The binder covered a surface made mostly of loops on the alkyl hydroperoxide reductase subunit C/thiol specific antioxidant domain-containing protein from Spirosomataceae. Acidic side chains lay beside an exposed proline in a helix, while neighbouring loops offered leucines for packing and backbone groups for hydrogen bonding.

Target sequence: MTEYTVWLFLDPECPICQNYTLPLREMHEEYAGRGVVFRGIYTSPVIKKSEIKAFHKKYKLPFPGEIDKNYTLANRWDATVTPEVVVTSPIGEVLYRGAIDNWYYALGKNRPEPTENYLKNVLDAILAGTPIPKRRTEAIGCLINR

Starting minibinder, 80 residues: MRFLERKGELTEEAEEAIEKGIKKIRELKKRGERGYLTVDLKDDRFLFIRYMRYRNIFEVQLFDKNIHLEGIYLLPNDEE

Predicted complex (target, then binder):
Amino acid sequence: MTEYTVWLFLDPECPICQNYTLPLREMHEEYAGRGVVFRGIYTSPVIKKSEIKAFHKKYKLPFPGEIDKNYTLANRWDATVTPEVVVTSPIGEVLYRGAIDNWYYALGKNRPEPTENYLKNVLDAILAGTPIPKRRTEAIGCLINR
Amino acid sequence: MRFLERKGELTEEAEEAIEKGIKKIRELKKRGERGYLTVDLKDDRFLFIRYMRYRNIFEVQLFDKNIHLEGIYLLPNDEE
Repeated sequence: MTEYTVWLFLDPECPICQNYTLPLREMHEEYAGRGVVFRGIYTSPVIKKSEIKAFHKKYKLPFPGEIDKNYTLANRWDATVTPEVVVTSPIGEVLYRGAIDNWYYALGKNRPEPTENYLKNVLDAILAGTPIPKRRTEAIGCLINR
Repeated sequence: MRFLERKGELTEEAEEAIEKGIKKIRELKKRGERGYLTVDLKDDRFLFIRYMRYRNIFEVQLFDKNIHLEGIYLLPNDEE
């Protein structure tokens, strides 16, 4: 495999995930096809493939969505909320785990827009061949139902 | 109302809305339907309330009109 993977833990019902759909579309437009692929991962115990398809169609998400049956990926990477991101190398090494950005950084202290773009900085570092500046952040979102 | 976790402040209106929303979710759950709903508040904020079936709890999130997260509350399912 020659591509880095952005794994996006998402839930169609989560208002935070819904709010991130536009930023994710924009990020996909900038990075996809440059040695980076995006994959949506859905962990809801009752979610159906048709619901994932409807969510991706409604919010124009251009990447595939998959069900994380038995929470295999969520447990592997200790994902706890949606949205939460994991970035892996072509050989499966974890390069980053955490939030997309710091838009939601603390309860009661919201930003009109992010001031640090964690995922973008990771992808920029990958494409530039430079050290990843921050490999772990805490994501804020809707609890994964497991 | 008893909290397993409470992050953020709640108005009396919001607390009442949570209690009513949980009761409604319990009815939906009895029918085998998804247990979630959104409750609008008078100040243009809203609650997202969801039943977490494996932990048997309710997760409640308080959002402002711009979908900024103002609070997270976990409540037990103490249905009798």

All structures and outcomes described here came from computed predictions of the interface, and none was measured. Each mutant carried one or more swaps in the binder and was made from, and compared with, the best design up to that point, termed the current lead.

## Mutant 1

Arg34→Tyr, Met52→Tyr and Glu59→Leu were made together. Arg34 had formed a salt bridge with target Glu51, Met52 had lain against target Leu143 and Asn145, and Glu59 had touched Leu143 and hydrogen-bonded to its backbone. For this mutant, predicted affinity declined, and the starting design was retained. No reliable pose emerged, so the loss of polar contacts was only a possible explanation.

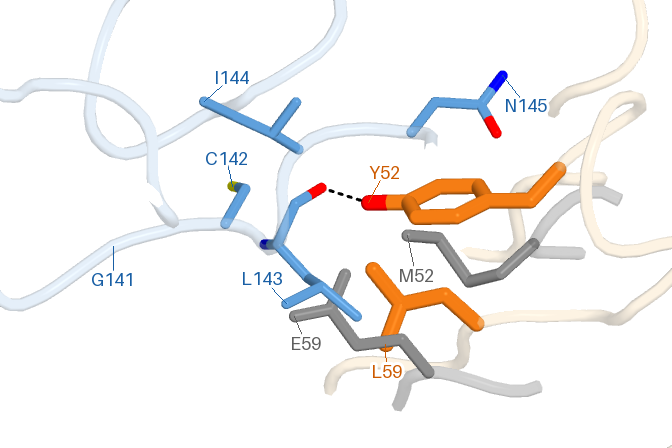
Met52→Tyr and Glu59→Leu beside target Gly141 to Asn145, with old side chains in gray, new ones in orange and target residues in blue. These views use one predicted model apiece and draw its polar contacts as dashes; a bond that most other predictions lack is treated as absent in the text.

## Mutant 2

Tyr54→Asn removed a loop aromatic that had rested against target Pro45, Tyr71, Asn145 and Arg146. With this swap on the binder, computed affinity increased, and the mutant became the current lead. Asn54 hydrogen-bonded to target Tyr71, bonded through its backbone to Asn145 and stayed against Arg146, although binder Arg53 lost its packing with target Pro45. A small polar residue apparently suited this edge better than a bulky ring.

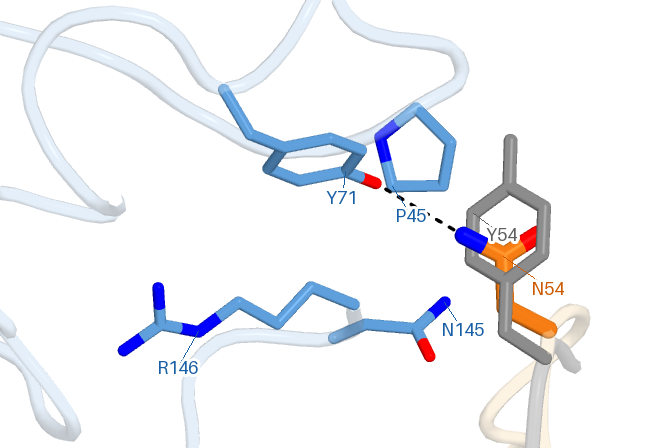
Tyr54→Asn among target Pro45, Tyr71, Asn145 and Arg146.

## Mutant 3

Met52→Tyr was combined with His68→Asn and Glu70→Tyr. Met52 had contacted target Leu143 and Asn145, His68 had hydrogen-bonded to target Asn110, and Glu70 had touched target Gly108. Benchmarked against the current lead, the mutant ranked higher for predicted binding, and all three swaps were kept.

Tyr52 extended across target Leu143, Ile144 and Asn145 and hydrogen-bonded to the Leu143 backbone. Asn68 only grazed target Asn110, while Tyr70 maintained the contact with target Gly108. The ring and hydroxyl of Tyr52 offered a plausible gain, but its contribution was not isolated.

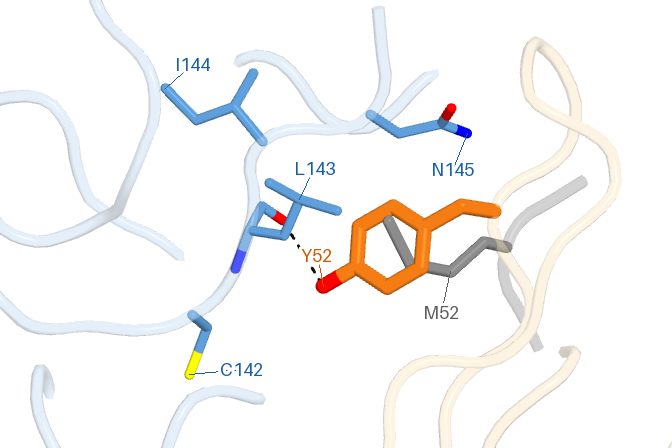
Met52→Tyr beside target Cys142, Leu143, Ile144 and Asn145.

## Mutant 4

Tyr36→Phe, Arg50→Gln and Glu59→Asp altered three strands. Tyr36 had leaned on target Glu13, Arg50 had formed salt bridges with target Asp11 and Glu13, and both Arg50 and Glu59 had hydrogen-bonded to the target's Leu143 backbone. Under these swaps, modelled binding was far worse, and they were discarded. The binder could not be placed with confidence. Removing a positive charge beside two acids may have mattered, as may the shorter reach of aspartate.

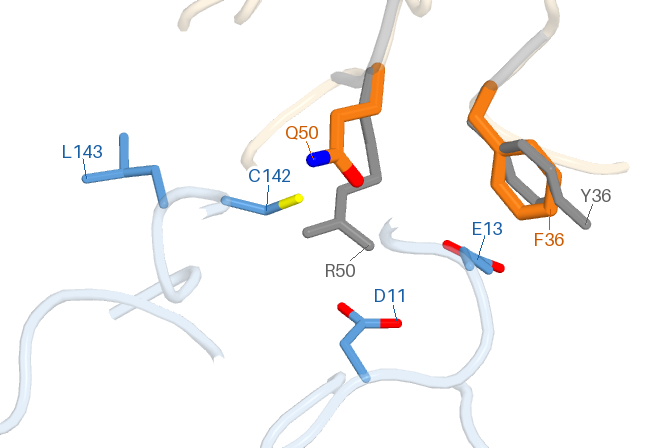
Arg50→Gln and Tyr36→Phe, laid onto the earlier design's pose, near target Asp11, Glu13 and Leu143.

## Mutant 5

Arg34→Phe replaced a loop residue that had formed salt bridges with target Glu13 and Glu51 and touched Val46. Once it was introduced, the predicted interaction persisted almost unaltered, and the current lead stood. Phe34 found no stable contact, which suggested that these salt bridges contributed little net benefit, as is common for ion pairs exposed to water.

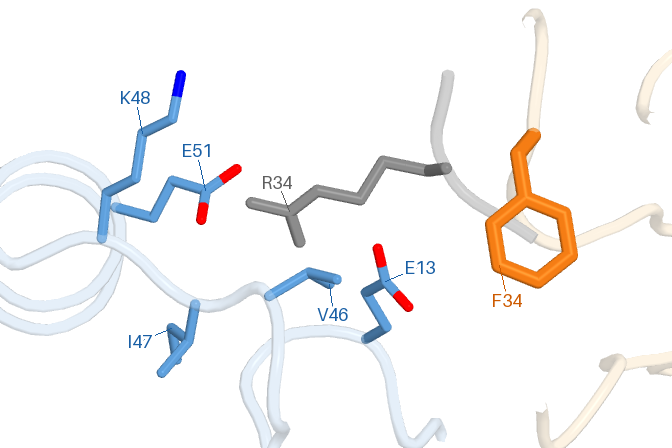
Arg34→Phe near target Glu13, Val46 and Glu51.

## Mutant 6

Arg34→Trp accompanied Phe48→Ile and Phe63→Lys. Arg34 had paired with target Glu13 and Glu51, while the two strand phenylalanines had shared target Pro15, Phe48 also reaching target Glu13 and Phe63 target Ile16. Put simply, this mutant was predicted to bind far worse, and it was set aside. It gave no dependable pose. Aromatic faces pack well against proline, so losing both rings and introducing a charge probably disrupted that patch.

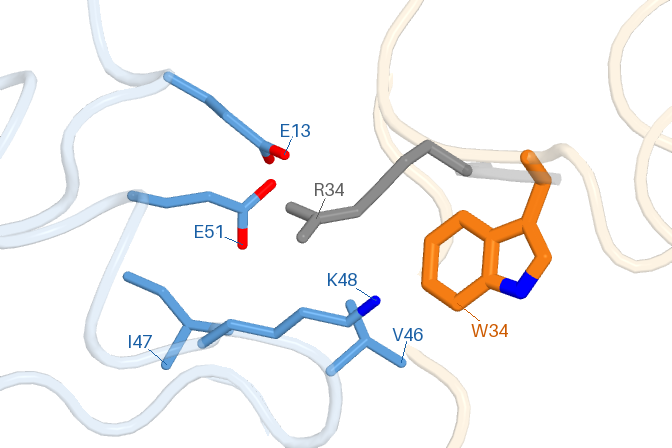
Arg34→Trp, laid onto the earlier design's pose, near target Glu13, Val46 and Glu51.

## Mutant 7

Phe46→Trp enlarged a third-strand residue that had no persistent target contact in the current lead. For this mutant, predicted affinity improved greatly, and the swap was carried forward. Trp46 lay against target Pro15, presumably because the larger indole spanned a gap that phenylalanine did not reliably close. Elsewhere, binder Arg50 gained packing with target Glu13 but lost its bond to the Leu143 backbone, and binder Asn54 added contacts with target Asn145.

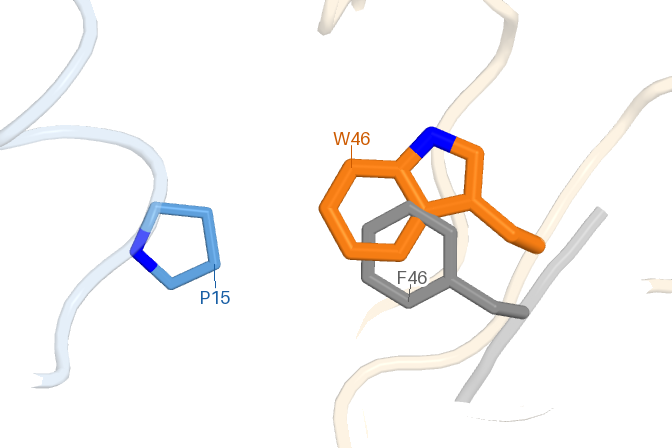
Phe46→Trp beside target Pro15.

## Mutant 8

Trp46→Leu exchanged the indole resting on target Pro15 for a smaller aliphatic group. Computed affinity decreased sharply relative to the current lead, so tryptophan stayed. Leu46 made no lasting contact, and binder Arg34, Arg50 and Asn54 also lost interactions. Like phenylalanine, leucine seemed too short to hold the proline steadily.

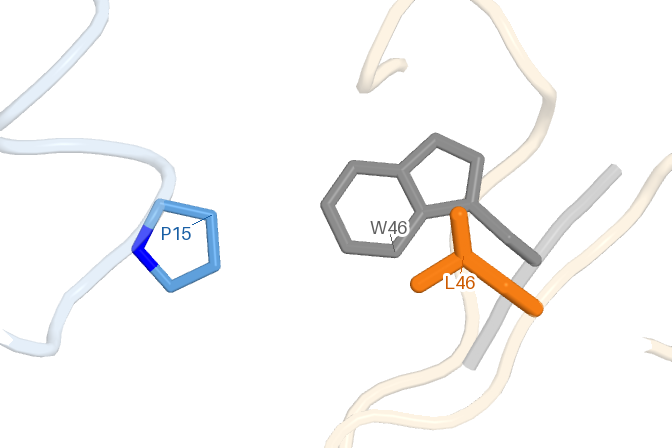
Trp46→Leu beside target Pro15.

## Mutant 9

Arg53→Pro, Arg55→Leu and Ile67→Val all fell in loops. Arg53 had brushed target Val46 and Asn145, and Arg55 had hydrogen-bonded to the target's Ile144 backbone. Ile67 had touched target Pro15 and Asn19 and bonded through its backbone to target Tyr104. Set against the current lead, the mutant ranked higher for modelled binding and replaced it.

Pro53 settled against target Pro45, Leu55 skimmed target Leu143, and Val67 preserved the isoleucine's contacts. Binder Arg50 regained its bond to the target's Leu143 backbone, while binder Asn54 lost its hydrogen bonds with target Asn145. Proline may have stiffened the loop favorably, although the three effects could not be separated.

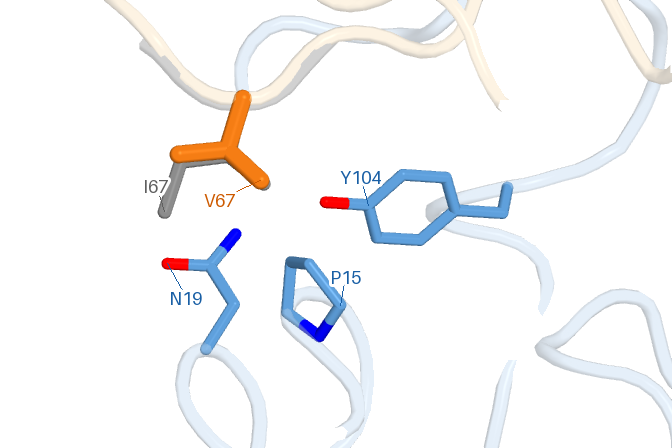
Ile67→Val among target Pro15, Asn19 and Tyr104.

## Mutant 10

Glu59→Gln was joined by Phe63→Leu and Leu74→Ile. Glu59 had contacted target Cys142 and Leu143, Phe63 had covered target Pro15 and Ile16, and Leu74 had lacked a steady partner. Under these swaps, predicted binding was worse, and none was kept. Gln59 added a hydrogen bond to the target's Gly141 backbone, and Ile74 grazed target Leu143. However, Leu63 no longer reached target Ile16, and binder Gln61 lost its packing with target Cys142. The lost packing may have outweighed the added bond.

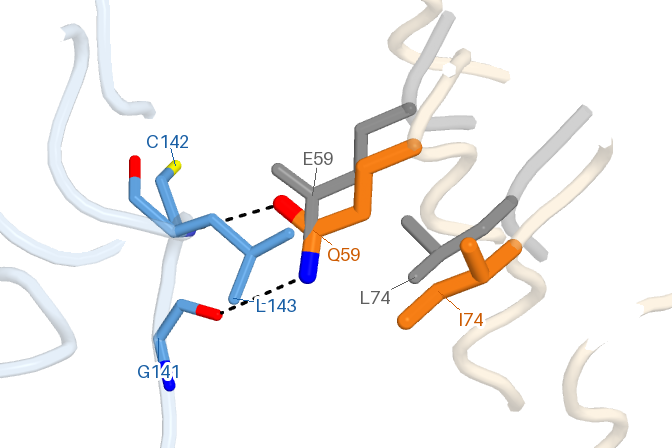
Glu59→Gln and Leu74→Ile near target Gly141, Cys142 and Leu143.

## Mutant 11

Arg34→Tyr, Asn54→Pro and Asn68→Gly changed three loop positions. Arg34 had engaged target Glu13, Val46 and Glu51, Asn54 had bonded to target Tyr71 and touched Arg146, and Asn68 had rested on target Asn110. Once these were introduced, the computed interaction weakened greatly, and the current lead remained. No trustworthy pose was available to explain this. Proline cannot supply asparagine's side-chain hydrogen bond, and both proline and glycine could have altered loop shape.

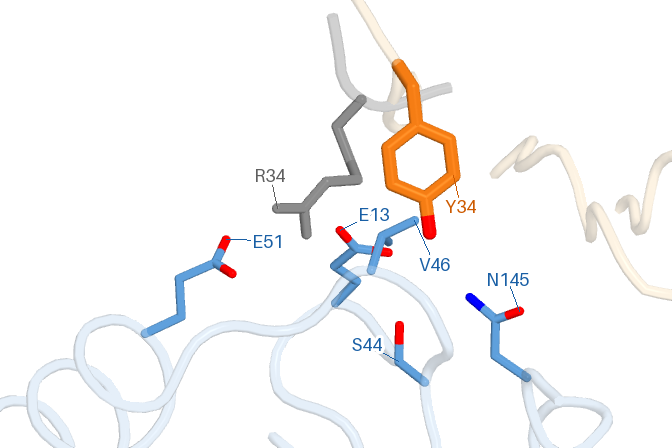
Arg34→Tyr, laid onto the earlier design's pose, near target Glu13, Val46 and Glu51.

## Mutant 12

Tyr36→His, Arg50→Leu and Leu55→Gln were tested together. Tyr36 had touched target Glu13, Arg50 had linked target Asp11, Glu13, Asn145 and the Leu143 backbone, and Leu55 had only just reached Leu143. In short, the mutant was expected to bind far worse, and it was dropped.

His36 hydrogen-bonded to target Glu13 and Gln55 brushed target Ile144 and Arg146, but Leu50 held no stable contact. Binder Arg34, Asn54 and Gln61 also lost interactions. As in mutant 4, leaving the target's acids without Arg50 was a likely cause, though never tested alone.

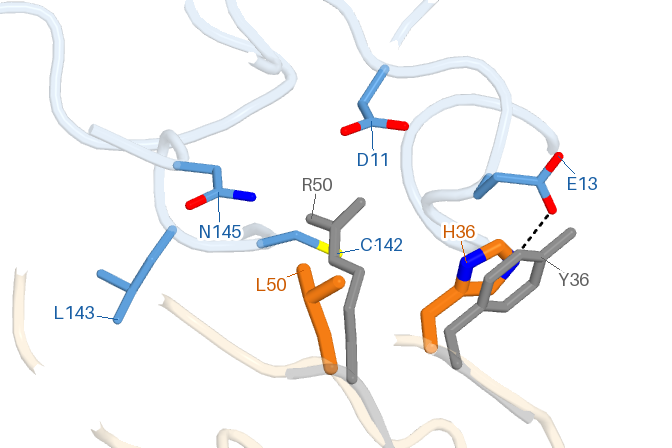
Arg50→Leu and Tyr36→His near target Asp11, Glu13, Leu143 and Asn145.

## Mutant 13

Arg34→Glu reversed the charge of a residue that had paired with target Glu13 and Glu51 and bonded to the Val46 backbone. For this mutant, modelled affinity declined, and arginine was retained. Glu34 had no consistent partner, and binder Arg50 lost its bond to the target's Leu143 backbone. Because neutral phenylalanine had been tolerated earlier, repulsion from the target's acids seemed a better explanation than the missing salt bridges alone.

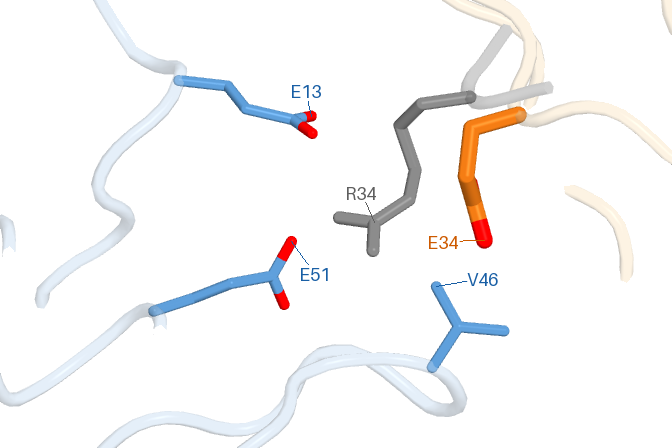
Arg34→Glu near target Glu13, Val46 and Glu51.

## Mutant 14

Arg45→Lys altered a third-strand residue without sustained target contact. With this swap, predicted affinity roughly matched that of the current lead, which was kept. Lys45 likewise stayed clear of the target, consistent with a change that preserved charge outside the interface.

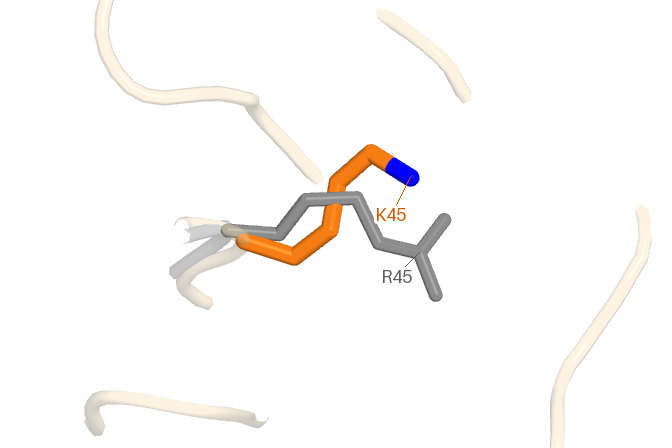
Arg45→Lys, with no target residue close enough to be drawn.

## Mutant 15

Phe48→Ile came with Asn68→Ile and Tyr70→Glu. Phe48 had lain against target Glu13 and Pro15, Asn68 against target Asn110, and Tyr70 against target Gly108. Compared with the current lead, the mutant ranked far lower for computed binding and was not retained. Its placement on the target was uncertain. It shared Phe48→Ile with mutant 6, suggesting, without proving, that a branched side chain could not replace the flat ring.

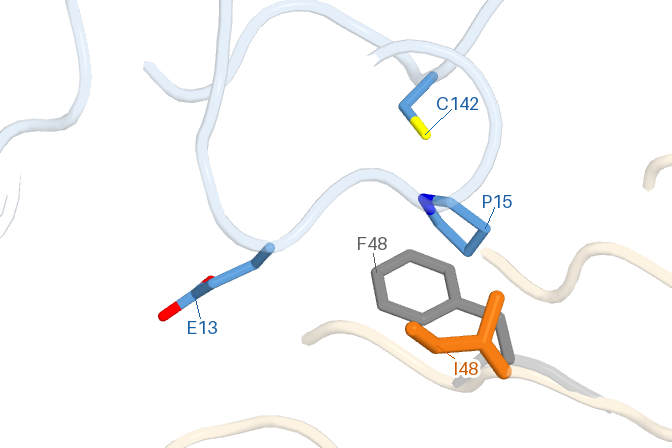
Phe48→Ile, laid onto the earlier design's pose, near target Glu13, Pro15 and Cys142.

## Mutant 16

Leu74→Ile was made alone, at a fifth-strand position with no regular target partner. Under this swap, predicted binding was essentially unaffected, and leucine stayed. Ile74 made only marginal contact with target Leu143. The decline in mutant 10 therefore probably arose from Glu59→Gln, Phe63→Leu or both.

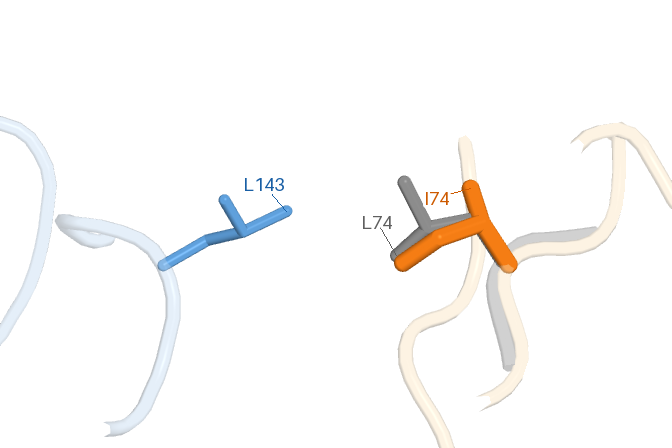
Leu74→Ile near target Leu143.

## The final design

Mutant 9 was the best design overall, with a confidently modelled interface and far better predicted binding than the start. It carried Phe46→Trp, Met52→Tyr, Arg53→Pro, Tyr54→Asn, Arg55→Leu, Ile67→Val, His68→Asn and Glu70→Tyr.

Final sequence: MRFLERKGELTEEAEEAIEKGIKKIRELKKRGERGYLTVDLKDDRWLFIRYYPNLNIFEVQLFDKNVNLYGIYLLPNDEE

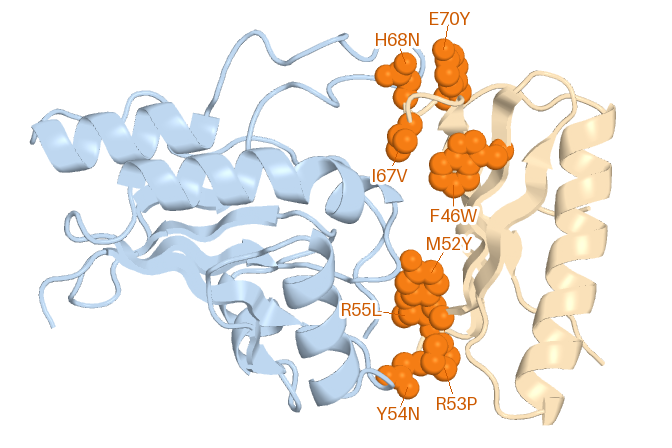
The final complex, with the target in pale blue, the binder in pale orange and side chains that differ from the start as orange spheres.

The predictions favored an aromatic cluster around target Pro15, formed by binder Trp46, Phe48 and Phe63, with the clearest evidence for the large ring at position 46. They also favored a small hydrogen-bonding residue at binder position 54, facing target Tyr71. Combined swaps gave less direct support to a positive Arg50 against target Asp11 and Glu13, to Tyr52 and Glu59 bonding with the target's Leu143 backbone, and to Pro53 against target Pro45. Binder Gln61 bonded to the target's Gly141 backbone, and binder Leu69 and Ile72 covered target Leu107, but these were never varied.

Conservative swaps were tolerated at binder positions 45 and 74. The predictions disfavored an acid at position 34, a smaller side chain at 46, and combinations that removed Arg50 or the rings at 48 and 63.